Substitutions in an antibody Fv against a bacterial 8-oxo-dGTP diphosphatase

The target was an 8-oxo-dGTP diphosphatase from Bacillota, a type of enzyme that breaks down an oxidized nucleotide. Its site combined a short helical stretch with neighbouring strands and loops.

Target sequence: MNAAERTVAAVKGVIVNEGKILMVQRSAQDETGAGSWECPGGKIDFGEELEAALVREIREETGITVQVENILYASSFQTDPSRQVVLLTYLCRTQEQDVTLSPEHAHYLWASKEQAKRKMPAAILEDFEKHGVFELREWENE

Starting Fv: VH: QVQLVQSGAELKKPGASVKLSCKASGYTFTEHHISWVKQATGQGLEWIGEINPQSGSTYYNEKFKGRATLTADKSTSTAYMELRSLRSEDSAVYFCAREDYTFWMDIWGTGTTVTVSS VL: DIQMTQSPSSLSASVGDRVTITCKASDHINNLLAWYQQKPGQAPRLLISGASTRATGVPSRFSGSGTGKDYTLTISSLQPEDFATYYCQQDFGDTITFGGGTKVEIK

Predicted complex (target, then binder):
């Protein structure tokens, strides 16, 4: 193994409320993915439990508190030749709709299924399709 | 230079169909959605729908669903809009527009005038 | 669908005037709003995205502001080339919708 090569873990939440999911748009000042729409989440701190990390990241980024339900899928990708991200994507629920964004995000949207398909980057869409995220019953307003 | 070149004017009778083209150049065609927008004479702008050229996925204004069909040809970097069962109120200029990475229409085509008359 | 109501529908102003155009959404749109300029016989041109971000190459005399349902495009010092119709557009709802337009005429 090359000493410069690193694997990091990150968590993301598919946060459902009333048939919609929370999407956030990266700030124009972000070095990676400026202006891209994504699910909230972030890197795990050393020693941190996965679901606790996700609740913390979502609260920091959006000001809302979520209940983590279950993992939807895991994926991995490289951000450069020496850095791999292992991403764990969870289903989350909340009753809170009032979002207060941290500075790394410019806008948010409670997205319908069609809006999510329209706005998500291709890689995320491929994962959502592959893992049946668009088939979740949570898209139906219950 | 980033450019969207649209096909020429069309004169059609009621009940006919029209298929408009929008050829992209100067950027990677598959990395940007293409929207279609209608502007009738003396009227404002109306969104018809959009297509993701990478996947072929389409998203329609419900008003046009069932009459409009959006397609894209990756090999020619060309988006198409077909509008069926034309009526006089379909007489308009039809624009294609590229969406930037944040989904705002940053580059617009030249527009195609469609005239529907008996 | 979210309706976008622009006002005024038209105005006349002199070179150098400050011009303000408003756009009211029928529901909160969370700053997911753009402004476009369209000159006669031409395609629209993006001026402002995200309620307040100027597009590349747009002069600094154009600025956007607003929150919630109420948004404003301001031209701080009107120039002869600013004769055009201006449209707002939202992308918060499932369907993209535009305002009815504001025609700006130079005296």

Nothing was measured in a lab: every structure and every effect came from computation. Numbering runs sequentially along each chain, and residues without a VH or VL label belong to the target.

At the start, VH His33, VH Glu50 and VL Asp91 gathered around the target's helical Arg118, the acidic residues forming salt bridges. The VL loops also reached the strand from His107 to Leu109. Each mutant was built from, and compared with, the best design so far, called the parent sequence.

The first mutant had serine in place of VH Thr102, glutamate in place of VL Asn31 and leucine in place of VL Ile96. The threonine, in CDR-H3, had rested against Gln25 and Gly35, while the asparagine grazed His107 and the isoleucine grazed Arg118. The combination was predicted to be very helpful and became the parent sequence. VH Ser102 hydrogen-bonded to Gln25 and the Gly35 backbone, and the VL replacements remained peripheral. Losing a methyl group may have let the hydroxyl settle better, but no substitution was tested alone.

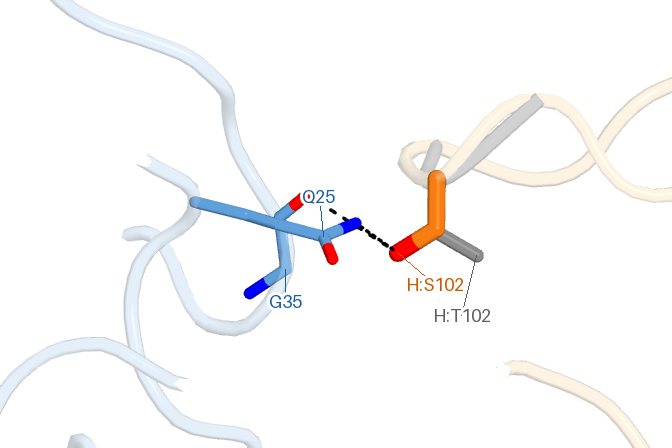
Serine in place of VH Thr102 near Gln25 and Gly35, with the old side chain gray, the new one orange and target residues blue. Throughout, dashed lines are the polar contacts of just the one model drawn; the discussion ignores those that don't recur across predictions.

Next came aspartate in place of VH Ser102, arginine in place of VH Phe103 and isoleucine in place of VL Leu32. Beside the hydrogen-bonding serine, the phenylalanine had lain against Trp37, Arg118 and Lys119; the leucine, in CDR-L1, had covered Trp37, His107 and Leu109. This set was predicted to be very harmful, and no reliable complex emerged. Arginine might have been repelled by the basic helix, though any of the substitutions could have been responsible.

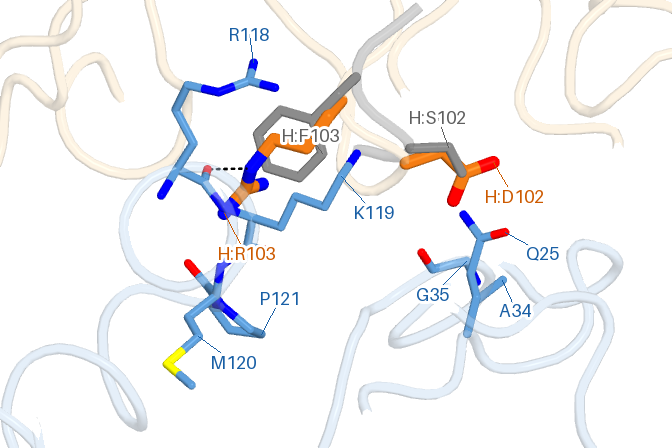
Arginine in place of VH Phe103 and aspartate in place of VH Ser102, with Gln25, Gly35, Arg118 and Lys119 among the target residues.

Methionine in place of VL Leu32 changed only the residue covering Trp37, His107 and Leu109. The prediction was that it was very harmful. Methionine still met Trp37 and His107 but missed Leu109, suggesting that leucine's branched shape mattered as well as its hydrophobicity.

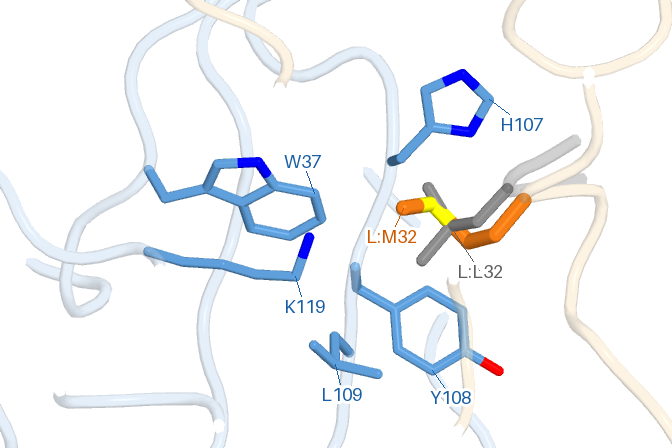
Methionine in place of VL Leu32, beside Trp37, His107 and Leu109.

Histidine in place of VH Phe103 swapped the ring lying against Trp37, Arg118 and Lys119. Predicted to be helpful, it entered the parent sequence. The histidine kept only Lys119 as a partner, resting on it and hydrogen-bonding to its backbone. Backbone hydrogen bonds also appeared between VL Asn30 and Tyr108, and between VL Asp91 and Lys119. A smaller, polar ring probably suited this charged spot better.

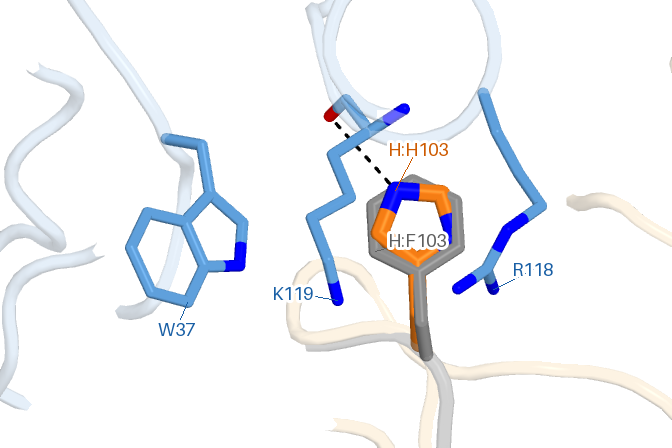
Histidine in place of VH Phe103, near Trp37, Arg118 and Lys119.

In CDR-L3, histidine was tried in place of VL Phe92, which leaned on Leu109 and hydrogen-bonded through its backbone to Gln115. This mutant was predicted to be helpful and was carried forward. Histidine preserved those interactions, while the bond from VL Asn30 to Tyr108 disappeared. The contacts did not explain the gain.

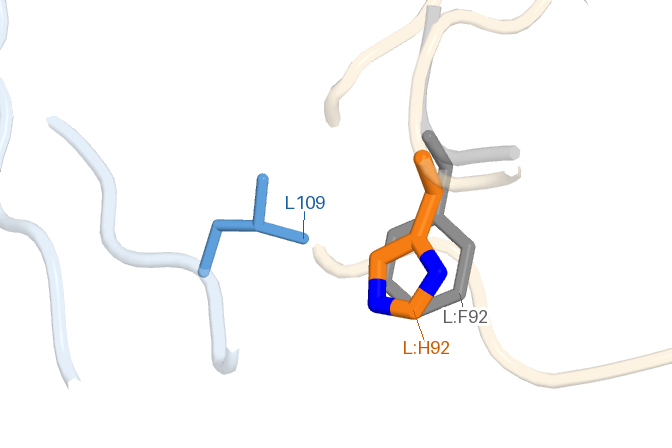
Histidine in place of VL Phe92, next to Leu109.

Another mutant combined phenylalanine in place of VH Tyr59, glycine in place of VH Ser102 and threonine in place of VH His103. The tyrosine, in CDR-H2, had lain along Lys117 and Arg118 and hydrogen-bonded to the Lys117 backbone. The serine had held Gln25 and Gly35, and the histidine Lys119. Together the substitutions were predicted to be harmful. Phenylalanine kept the packing and added Glu114, glycine only brushed Arg118 and Lys119, threonine hydrogen-bonded to Trp37, and VH Tyr101 settled against Ala34 through Ser36. These additions apparently did not repay the loss of the old hydrogen bonds, though the blame could not be divided.

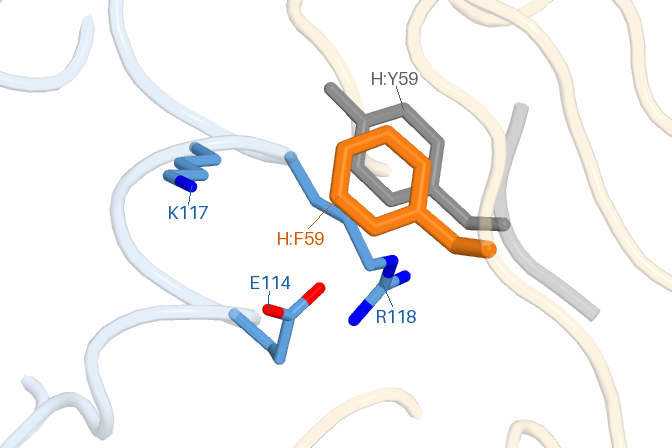
Phenylalanine in place of VH Tyr59, with Glu114, Lys117 and Arg118.

Glycine in place of VH His103 removed the side chain that engaged Lys119. On its own, this was predicted to be harmful. Glycine made no lasting contact with the target and may also have loosened the loop.

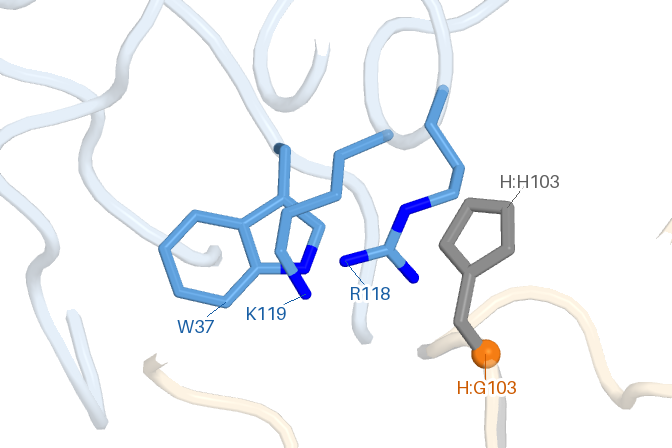
Glycine in place of VH His103, near Trp37, Arg118 and Lys119.

Glutamine in place of VH His103 put a different polar group where the ring had bonded to the Lys119 backbone. The predicted effect was harmful. Glutamine still touched Lys119 but bonded to the Arg118 backbone instead, and VH Ser102 gained packing against Gly35. Polarity alone seemed insufficient; histidine's rigid ring may have positioned its hydrogen bond better.

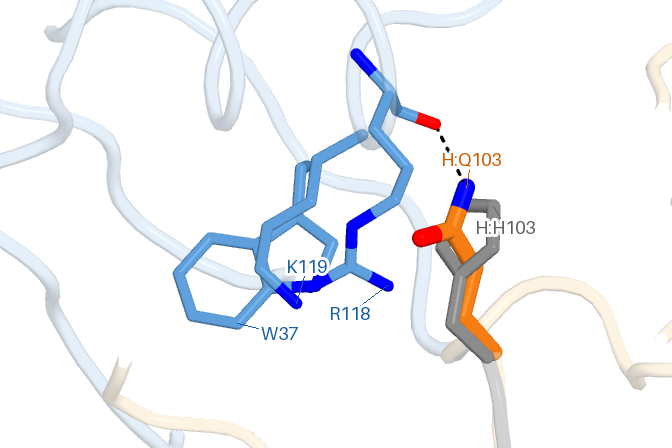
Glutamine in place of VH His103, near Trp37, Arg118 and Lys119.

Aspartate was then put in place of VH Tyr59, the residue spanning Lys117 and Arg118. It was predicted to be harmful. A salt bridge to Arg118 formed, but the packing and the Lys117 hydrogen bond were gone. With acidic partners already around Arg118, another probably offered less than the tyrosine had.

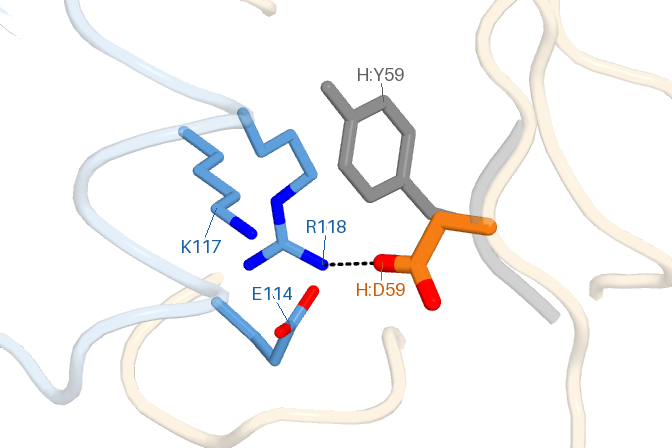
Aspartate in place of VH Tyr59, beside Glu114, Lys117 and Arg118.

Lysine in place of VL Leu32 brought a positive charge to the position facing Trp37, His107 and Leu109. The substitution was predicted to be very harmful, leaving no trustworthy binding arrangement. Burying a charge against this largely nonpolar patch was probably costly, as was losing leucine's shape.

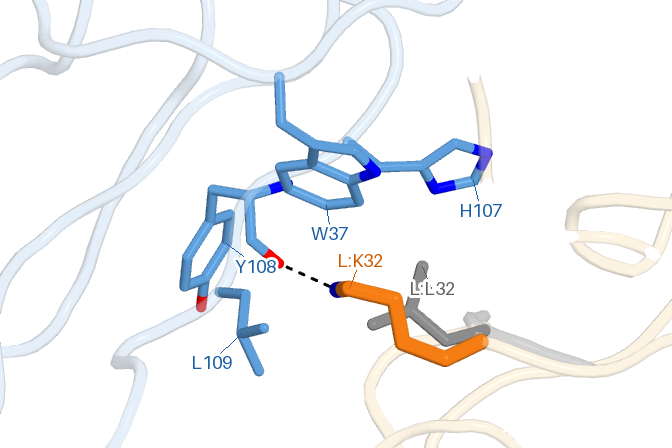
Lysine in place of VL Leu32, with Trp37, His107, Tyr108 and Leu109.

Leucine in place of VH Tyr59 set an aliphatic side chain where the ring had met Lys117 and Arg118. This was predicted to be harmful. Leucine touched only Arg118, which also gained a salt bridge from VH Glu99 and contacts from VH His103. Like aspartate, leucine lost Lys117, suggesting that tyrosine's reach and hydroxyl were valuable.

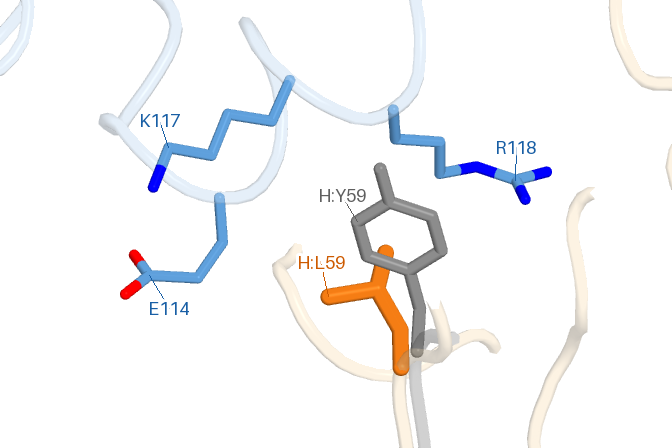
Leucine in place of VH Tyr59, beside Glu114, Lys117 and Arg118.

In CDR-L2, aspartate went in place of VL Gly50, which had only skimmed His107. A very harmful effect was predicted. Yet the aspartate and VL Glu31 both pressed against His107, and VL Asn30 regained its bond to Tyr108. The contacts did not account for the drop; crowding or repulsion between the nearby acids was possible.

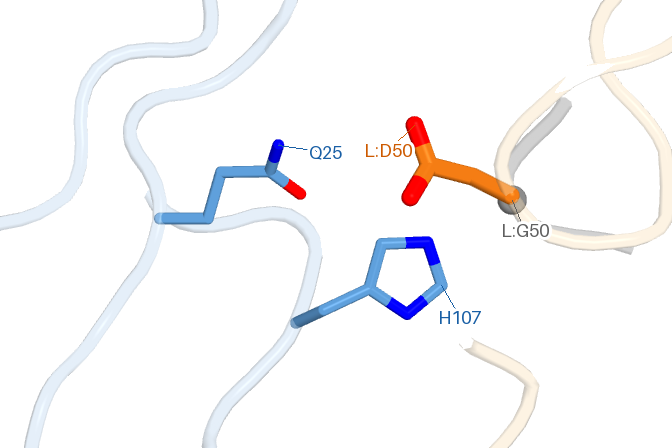
Aspartate in place of VL Gly50, near Gln25 and His107.

A further mutant carried arginine in place of VH Gln54, asparagine in place of VH Ser55 and glycine in place of VL Glu31. Neither VH residue had made consistent contact, and the glutamate had just grazed His107. The set was predicted to be harmless but no real improvement, so the parent sequence stood. Arginine reached Ala122 and formed a salt bridge with Glu126, asparagine brushed Leu125, glycine still skimmed His107, and VL Asp94 settled against Gln115. These mostly peripheral contacts may have been worth little, or gains and losses may have cancelled.

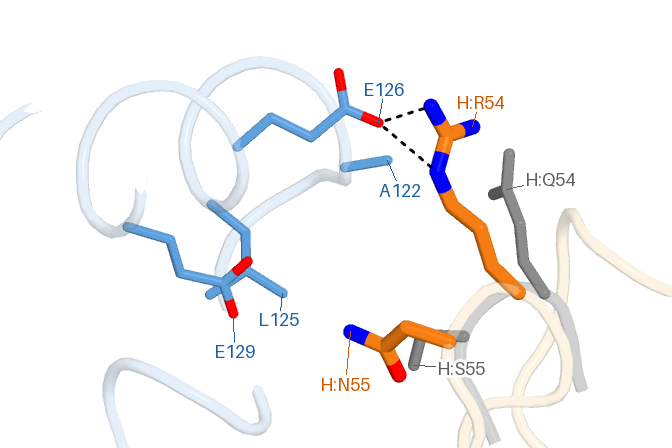
Arginine in place of VH Gln54 and asparagine in place of VH Ser55, near Ala122, Leu125 and Glu126.

Glutamate in place of VL Leu32 presented a negative charge to the leucine's partners, Trp37, His107 and Leu109. It was predicted to be very harmful, and the complex could not be modelled with confidence. With methionine and either charge faring badly, this patch appeared to need a closely fitting hydrocarbon.

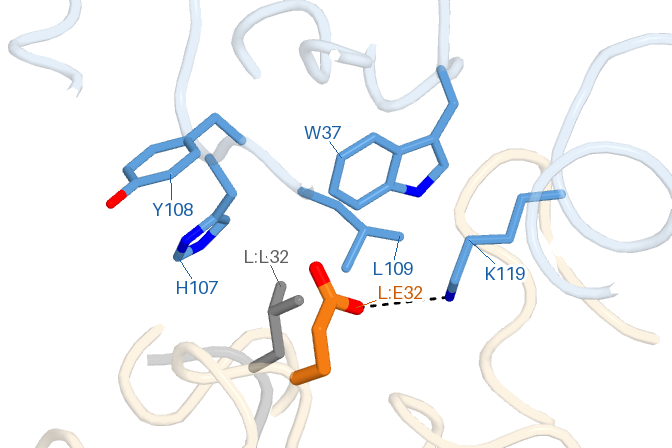
Glutamate in place of VL Leu32, with Trp37, His107, Tyr108 and Leu109.

The best design overall carried VH Ser102 and His103 with VL Glu31, His92 and Leu96. It was predicted to be far better than the starting Fv, with a confidently modelled interface.

Final Fv: VH: QVQLVQSGAELKKPGASVKLSCKASGYTFTEHHISWVKQATGQGLEWIGEINPQSGSTYYNEKFKGRATLTADKSTSTAYMELRSLRSEDSAVYFCAREDYSHWMDIWGTGTTVTVSS VL: DIQMTQSPSSLSASVGDRVTITCKASDHINELLAWYQQKPGQAPRLLISGASTRATGVPSRFSGSGTGKDYTLTISSLQPEDFATYYCQQDHGDTLTFGGGTKVEIK

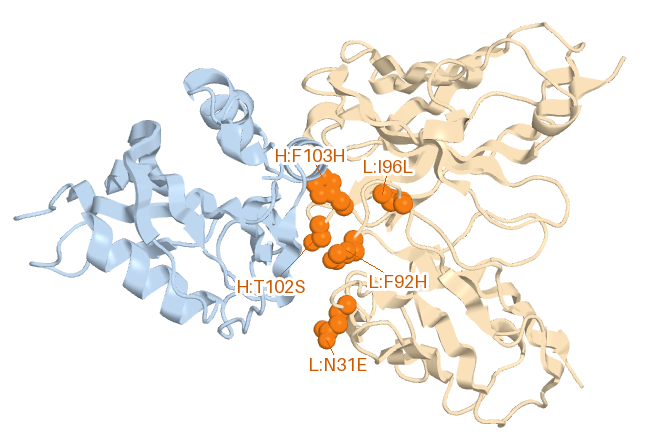
The whole final complex, with the target pale blue, the Fv pale orange and the side chains that differ from the start as orange spheres.

The predictions favored leucine at VL 32 against Trp37, His107 and Leu109, and tyrosine at VH 59 along Lys117 and Arg118. They favored histidine at VH 103 beside Lys119 and at VL 92 beside Leu109. A small hydroxyl at VH 102 fitted Gln25 and Gly35, although its benefit was never isolated. VH His33, VH Glu50 and VL Asp91 around the basic helix, and VL Gly93 and Asp94 bonding to Gln115 and Ser112, also supported the modelled interface but were never varied. The predictions argued against methionine or a charge at VL 32, shorter side chains at VH 59, glycine or glutamine at VH 103, and aspartate in place of VL Gly50. They favored close fit and well-placed hydrogen bonds over simply adding salt bridges.